# Shaping a nanobody against a YcgL domain

The target is the YcgL domain-containing protein KDI36_19615 from Gammaproteobacteria: MSRILCDVYKSSIKADLYIYVNRAEGLDRVPEALLKQFGSPALALTFELHAERRMAREDPAVVMQNLAAHGYHLQLPPADTWHG

The starting binder is a nanobody: EVQLVESGGGVVQPGGSLRLSCAASGSIFNAGLMAWYRQAPGKQRELVALITAGGQTLSADSVKGRFTISRVNAKDTVYLQMNSLRPEDTALYYCYMNSPSSGGSYEYWGQGTLVTVSS

Here is the predicted structure of the unmutated complex.
Amino acid sequence: MSRILCDVYKSSIKADLYIYVNRAEGLDRVPEALLKQFGSPALALTFELHAERRMAREDPAVVMQNLAAHGYHLQLPPADTWHG
Amino acid sequence: EVQLVESGGGVVQPGGSLRLSCAASGSIFNAGLMAWYRQAPGKQRELVALITAGGQTLSADSVKGRFTISRVNAKDTVYLQMNSLRPEDTALYYCYMNSPSSGGSYEYWGQGTLVTVSS
């Protein structure tokens, strides 16, 4: 059963924008253009990721797939974050 | 050698729509992050939207809800659907790719396609 130690970084410039990485690789596989959207990314959370992990806004299988294939997974702001 | 070729720019009235296309040549499109940048006269180049190799997207706040980036990997092509265009969207639009290679990653830029929003 596949299990990975997952780090979650928060964007310093865009609210509710997070990036998930495998701790073993850190941010090394994140494209520079994408990192620019995070400003000074700050580690917000570390957790053990596996296919049965309950996650509020993300599908753990999709996260694991993106980490394996590309080295990162974005968590986007909720679509309804408008304010006047 | 990778080349990015944009098309679909033109002149459009405010409130109108355009669809930009960027065709990539070379073997590394599927692994690359693709993006659209724009540069208005006298301003710095700014990110408009990006799409990851995994298909996740991020847009600048100024175009959120109006512009949609997409990619079709079978065609090595990225698109920018621009709706509800405004005069401040007038700019030269550049296709961008950041693709992994041994020892790091490479950036590739297109030549740009001009979008003019004017009545």

Residues are numbered sequentially along each chain, not by an antibody scheme. The starting site centers on target P31 and the helix that follows it, carrying E32, A33, L34 and Q37. The binder's CDR2 also reaches target K14, L17, H70, Y72 and L74. Nothing here is measured in a laboratory: the structures are predictions, and each effect is judged from the computed interface.

## The central helix and its flanks

Trial 1 combines L50→M, S59→D and N98→G. Binder L50 rests on target L34, S59 grazes target K14, and N98 lies against target P31. The variant ranks better and becomes the running best. The pose shifts: M50 spans target A33, L34 and Q37, while G98 has no lasting contact. Binder S101 now meets target R29, and S102 hydrogen-bonds to the backbone of target D28. Flexible methionine may cover the helix more fully, though no mutation can be credited alone.

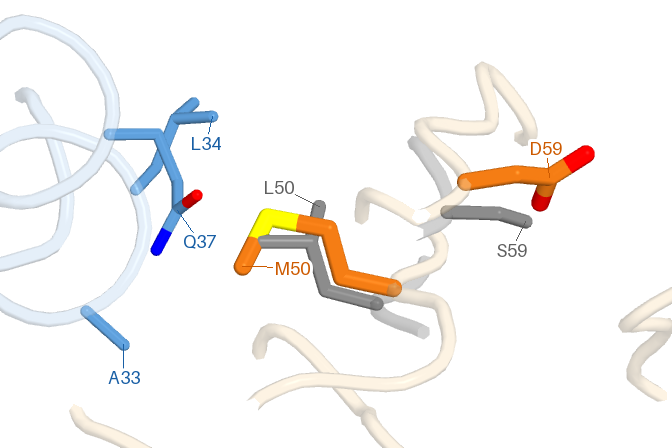
L50→M and S59→D are shown with target A33, L34 and Q37, with old side chains gray, new ones orange and target residues blue. Here and below, any dashes link polar atoms that lie close in one sampled model; the text counts only contacts that most of the models share.

Trial 2 makes Q56→Y and S102→W. Binder Q56 touches target H73 and L74 and bonds to the latter's backbone, while S102 makes backbone hydrogen bonds with target D28 and V30. The pair is predicted to diminish binding greatly. No reliable pose emerges, so crowding by the larger rings is only a guess.

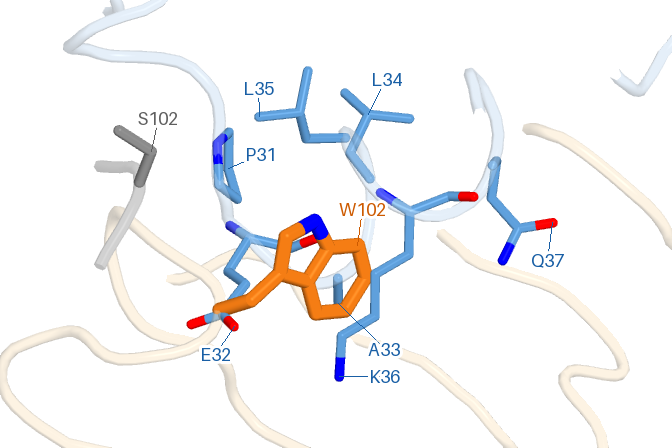
S102→W is overlaid on the earlier pose, beside target P31 through Q37.

Trial 3 tests L58→Y and S101→G. Binder L58 sits against target K14, L17 and Q37, and S101 against target R29. This variant ranks far worse. It cannot be placed with confidence, leaving no contacts to explain the result.

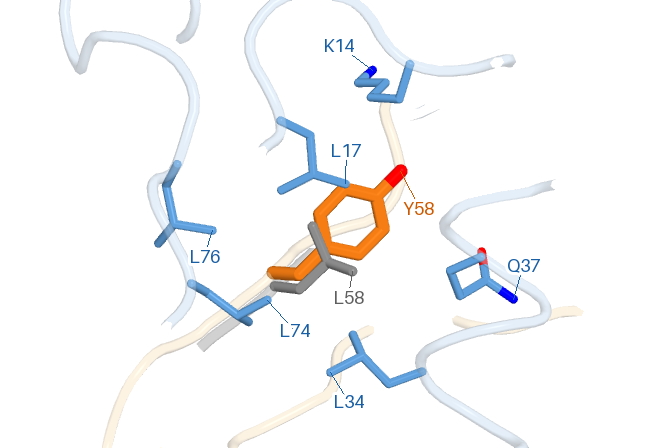
L58→Y is shown with target residues including K14, L17 and Q37.

Trial 4 brings together L58→D, G103→K and G104→L. Binder L58 has the same partners, G103 brushes target E32, and G104 has no steady partner. The set is expected to hurt badly, and its pose is uncertain. Putting a charge where leucine packed may be costly, as may losing two flexible glycines.

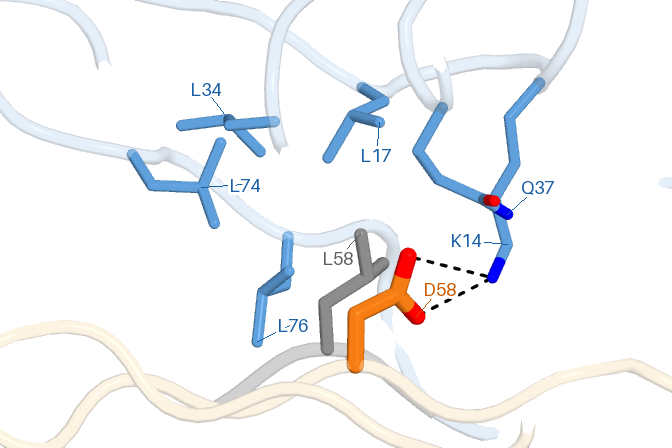
L58→D appears with target K14, L17, L34, Q37, L74 and L76.

Trial 5 pairs L33→F with S99→A. Binder L33 lies on target P31 and L34, while S99 just reaches target P31. The variant strongly underperforms in silico and has no dependable pose. Phenylalanine may be too bulky here, although its effect is not isolated.

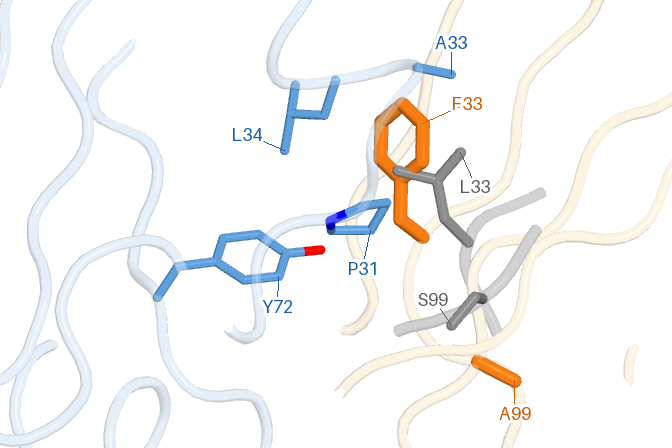
L33→F and S99→A are shown with target P31, A33, L34 and Y72.

## The CDR2 and CDR3 edges

Trial 6, still built on trial 1, introduces L58→W and P100→R. Binder L58 contacts target K14, L17 and Q37, and P100 skims target R29, V30 and P31. The pair is predicted to boost binding, and both mutations are kept.

In a shifted pose, W58 retains target Q37 and meets the target's C-terminal tail, W82, H83 and G84. Binder M50 also reaches target W82, D59 pairs with that residue's backbone, and Q56 gains target L76. R100 lies along target D28 to P31, hydrogen-bonding to the backbone of D28 and V30. The broad indole and arginine's long reach plausibly repay what is lost: the salt bridge from binder D61 to target K14, and the contacts of binder T52 and S101 with target Y72 and R29, respectively.

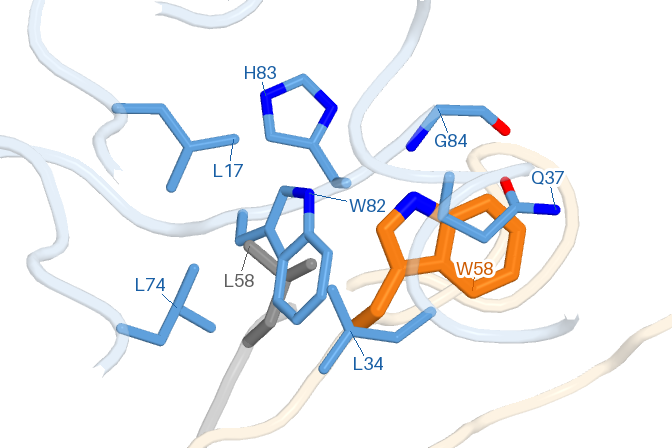
L58→W is shown with target residues including Q37, W82, H83 and G84.

Trial 7 makes L33→V and A53→P. Binder L33 touches target P31 and L34, and A53 touches target H70. The variant outperforms the running best in silico and replaces it. Both positions keep their partners, so contacts do not explain the gain. Proline may help hold CDR2 in shape.

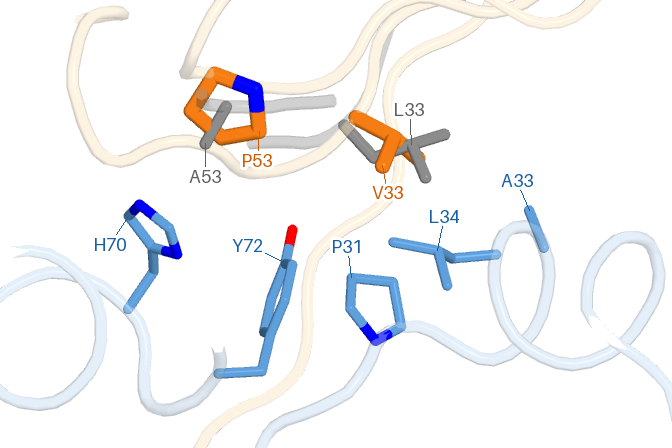
L33→V and A53→P appear with target P31, A33, L34, H70 and Y72.

Trial 8 is the single mutation G54→P, at a binder position with no stable target contact. It is predicted to be helpful and is carried forward. P54 only grazes target N66 and H70. Since proline restricts the backbone where glycine frees it, the likely benefit is a loop with less freedom to lose on binding.

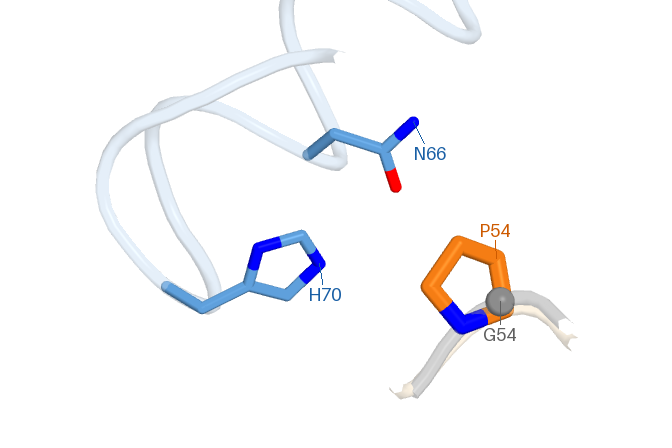
G54→P is shown near target N66 and H70.

## The start of the helix

Trial 9 combines G98→E and S101→T. Binder G98 lightly touches target P31, as S101 does target D28 and R29. The result ranks better and becomes the running best. E98 packs against target P31 and E32 and hydrogen-bonds to the backbone of target E32 and A33. T101 stays peripheral, and binder V33 loses target L34. The first turn of a helix exposes backbone NH groups, which may explain how a carboxylate fits even beside acidic target E32. The two mutations are not separated, however.

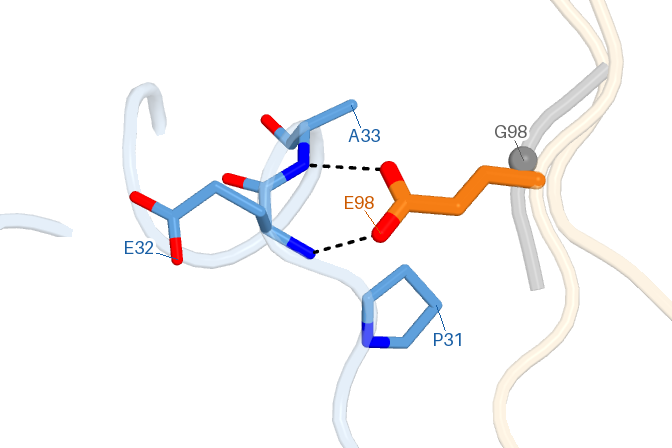
G98→E is shown with target P31, E32 and A33.

Trial 10 tries Y96→F and T101→L. These binder residues make only glancing contact with target A33 and R29, respectively. The pair is predicted to be harmless, ranking about the same, and is not kept. F96 settles against target A33, L101 has no steady partner, and binder E107 comes near the like charge of target E32. These effects may be small or may cancel.

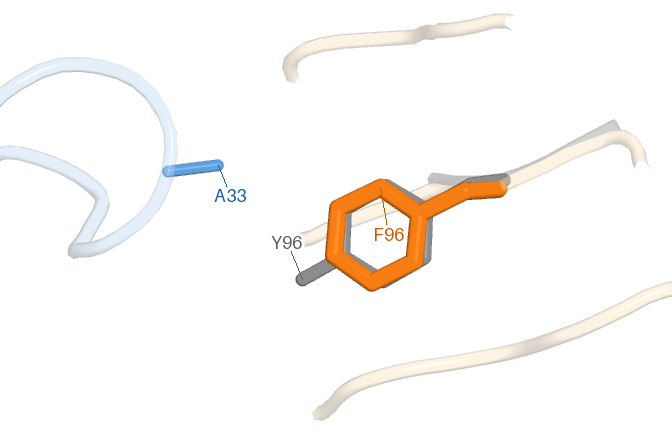
Y96→F appears beside target A33.

Trial 11 makes P54→V and E98→Y. Binder P54 skims target N66 and H70, while E98 bonds to the backbone of target E32 and A33. Predicted binding is sharply diminished, with no trustworthy pose. The variant may sacrifice both loop rigidity and a well-placed hydrogen-bond acceptor.

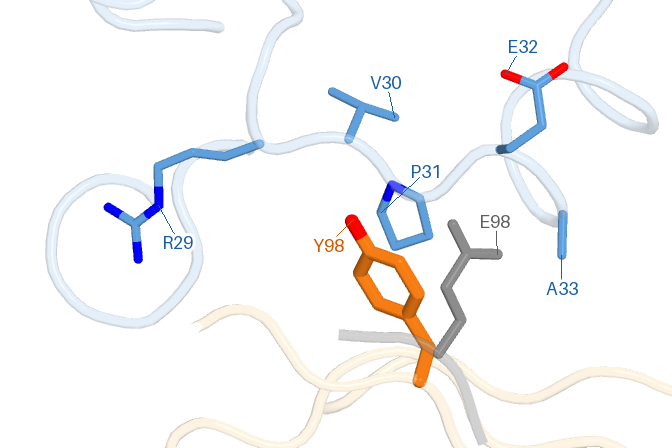
E98→Y is superimposed on the earlier pose, with target R29 through A33.

## The target's tail and the loop before the helix

Trial 12 restores two starting residues through W58→L and E98→N. Binder W58 contacts target Q37 and the tail, and E98 holds the start of the helix. The variant ranks far worse. N98 keeps the hydrogen bonds to target E32 and A33, but L58 touches only target L17 and Q37. Binder M50 loses target W82, and D59 loses its backbone bonds to target W82 and G84. Release of the tail therefore seems the likelier cause.

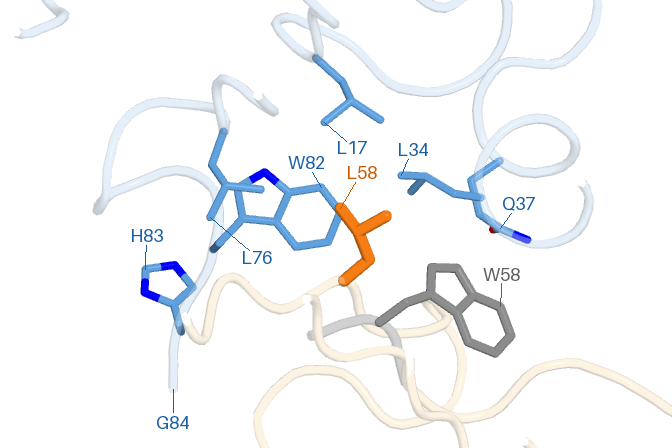
W58→L is shown with target residues including L17, Q37, W82, H83 and G84.

Trial 13 pairs T57→S with R100→Y. Binder T57 brushes target W82, while R100 lies along target R29 to P31 and bonds to the backbone of target D28 and V30. The mutations are predicted to be very harmful. Y100 keeps only target R29, probably because tyrosine cannot match arginine's spread of hydrogen-bond donors. S57 gains a backbone bond to target H83, but binder W58 and D59 each lose part of their hold on the tail.

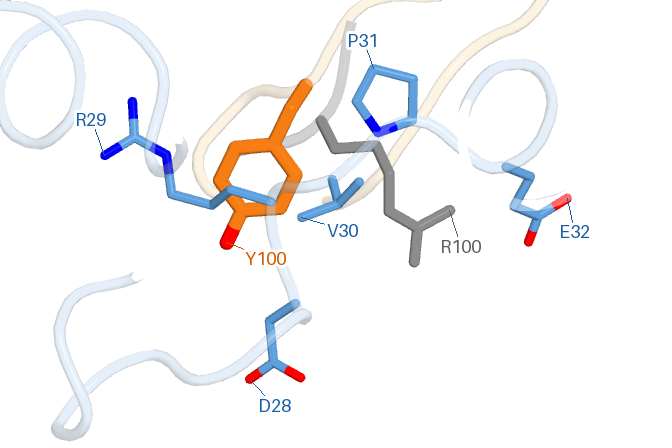
R100→Y appears with target D28 through E32.

Trial 14 makes the reversions M50→L and W58→L. Binder M50 covers target A33, L34, Q37 and W82, and W58 bridges target Q37 and the tail. The variant underperforms by a wide margin in silico. Both leucines still touch the helix, but neither packs against the tail, and binder D59 and D61 lose hydrogen bonds to it. As in trial 12, leucine at 58 seems unable to support this arrangement.

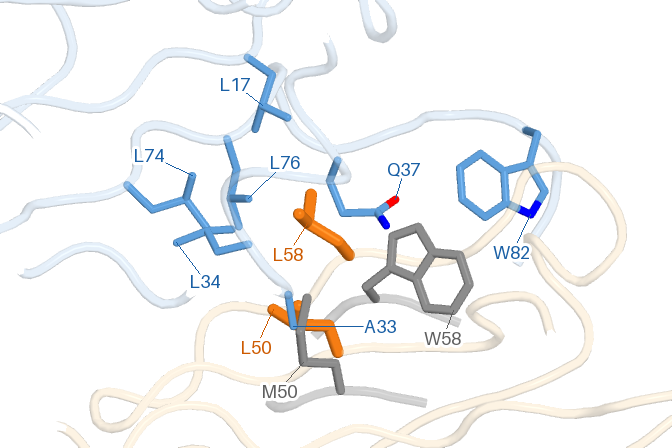
W58→L and M50→L are shown with target residues including A33, L34, Q37 and W82.

## The target's strand and the neighboring helix

Trial 15 tests V33→T and P53→K. Binder V33 rests on target P31, and P53 on target H70. The pair is expected to hurt severely and yields no reliable pose. Both mutations add polarity at packing positions, and lysine also removes proline's restraint, so either could be responsible.

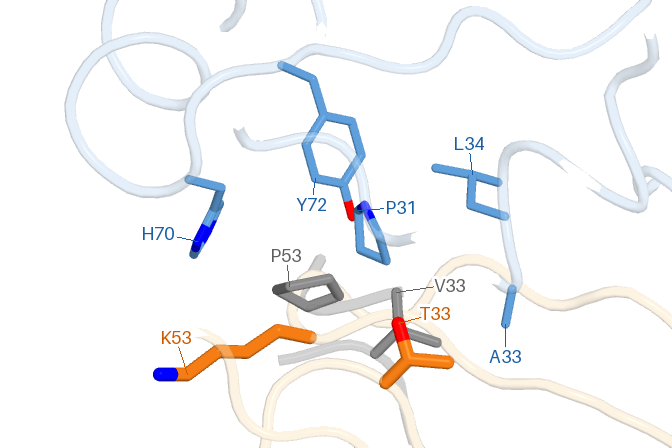
V33→T and P53→K appear with target P31, A33, L34, H70 and Y72.

Trial 16 combines Q56→W and D59→I. Binder Q56 touches target L74 and L76 and bonds to the L74 backbone, while D59 pairs with the backbone of target W82 and G84. This variant ranks much worse. I59 preserves the backbone pairing. W56 spreads over target Y72, H73, L74 and L76 but lacks glutamine's hydrogen bond. Binder P54 replaces P53 against target H70, R100 loses packing against target V30 and P31, and binder E98 and E107 sit near the like charge of target E32. Wider contact in one place appears to disturb the fit elsewhere.

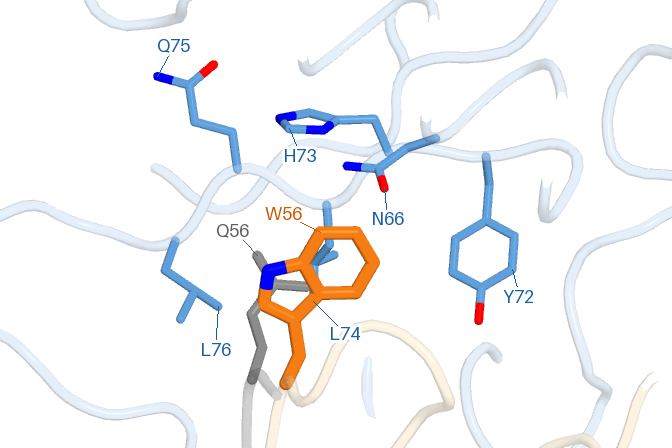
Q56→W is shown with target N66 and Y72 through L76.

Trial 17 makes T52→R alone. Binder T52 lies just within reach of target L34, L74 and W82. The mutation is predicted to diminish binding drastically, and the pose is unresolved. Light contact need not mean spare room: a long, charged side chain probably fits poorly among these hydrophobic residues.

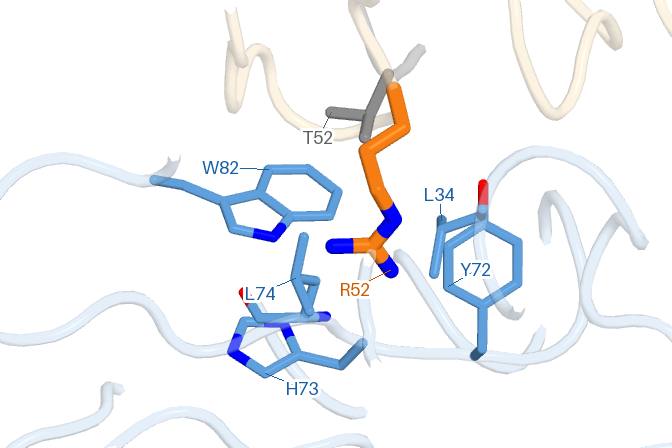
T52→R is laid onto the earlier pose, with target L34, Y72, H73, L74 and W82.

Trial 18 joins T52→V to E98→K. Binder T52 has the same light contacts, and E98 bonds to the backbone of target E32 and A33. The variant ranks far worse and cannot be placed reliably. Lysine's side chain cannot accept hydrogen bonds, a plausible cause, though valine may contribute.

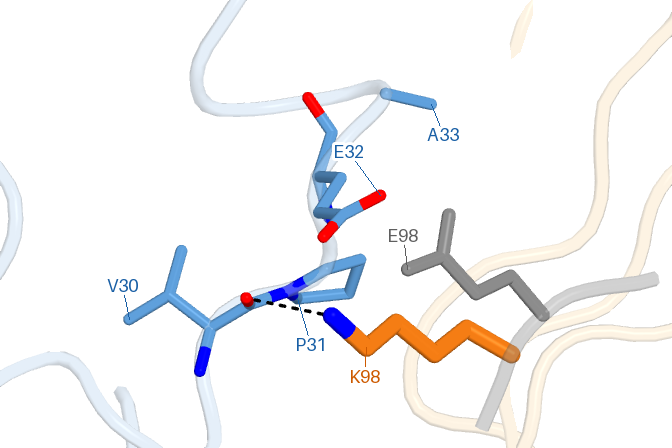
E98→K is shown with target V30, P31, E32 and A33.

Trial 19 pairs T52→S with E98→K, starting from those same contacts. It too is predicted to be highly harmful, with no dependable pose. The same result alongside two mild substitutions at 52 points toward K98, although lysine is never tested alone.

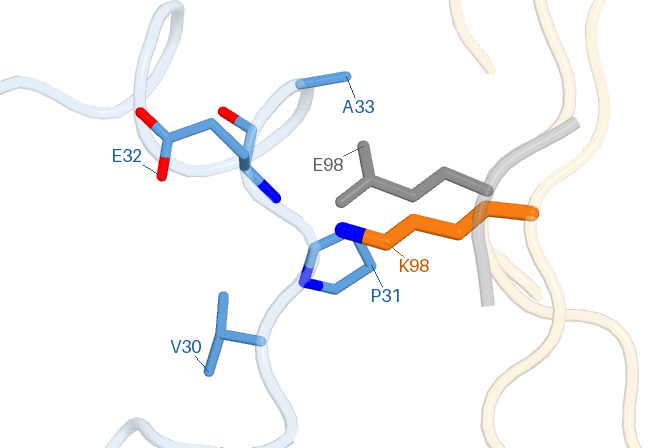
E98→K is overlaid on the earlier pose, beside target V30 through A33.

## The whole interface

The best design is that of trial 9, which ranks far better than the start and has a confidently predicted interface. It carries L33→V, L50→M, A53→P, G54→P, L58→W, S59→D, N98→E, P100→R and S101→T.

Its sequence is: EVQLVESGGGVVQPGGSLRLSCAASGSIFNAGVMAWYRQAPGKQRELVAMITPPGQTWDADSVKGRFTISRVNAKDTVYLQMNSLRPEDTALYYCYMESRTSGGSYEYWGQGTLVTVSS

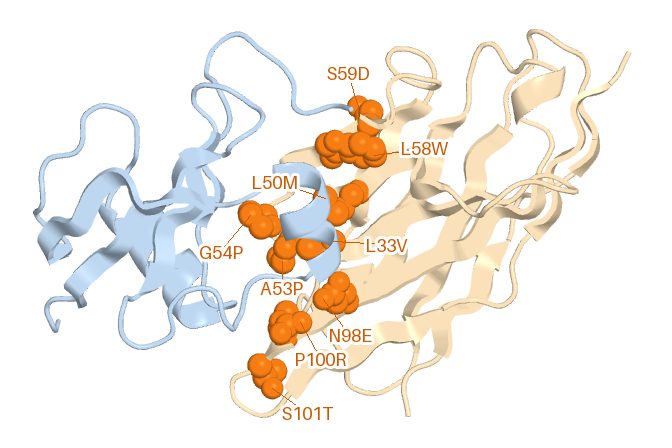
The final complex shows the target in pale blue and the binder in pale orange, with side chains that differ from the start as orange spheres.

The predictions favor a binder that holds the target's helix and tail together. Flexible, hydrophobic M50 and broad, aromatic W58 touch both, while binder L47 adds packing against target Q37. Binder D59 pairs with the tail through its backbone, and framework D61 and K64 hydrogen-bond to target H83.

They also favor polar side chains matched to exposed target backbone: an acceptor such as binder E98 at the start of the helix, a long donor such as R100 along the preceding loop, and Q56 at target L74. Compact residues suit the remaining binder positions, with nonpolar V33 against target P31, threonine at 52, and prolines at 53 and 54 near target H70.

The predictions disfavor arginine at binder position 52 and, once the tail is engaged, leucine at 58. With less certainty, because these mutations come in pairs, they also argue against lysine or tyrosine at 98, aromatic rings at 33, 56, 100 or 102, and polar replacements at 33 and 53.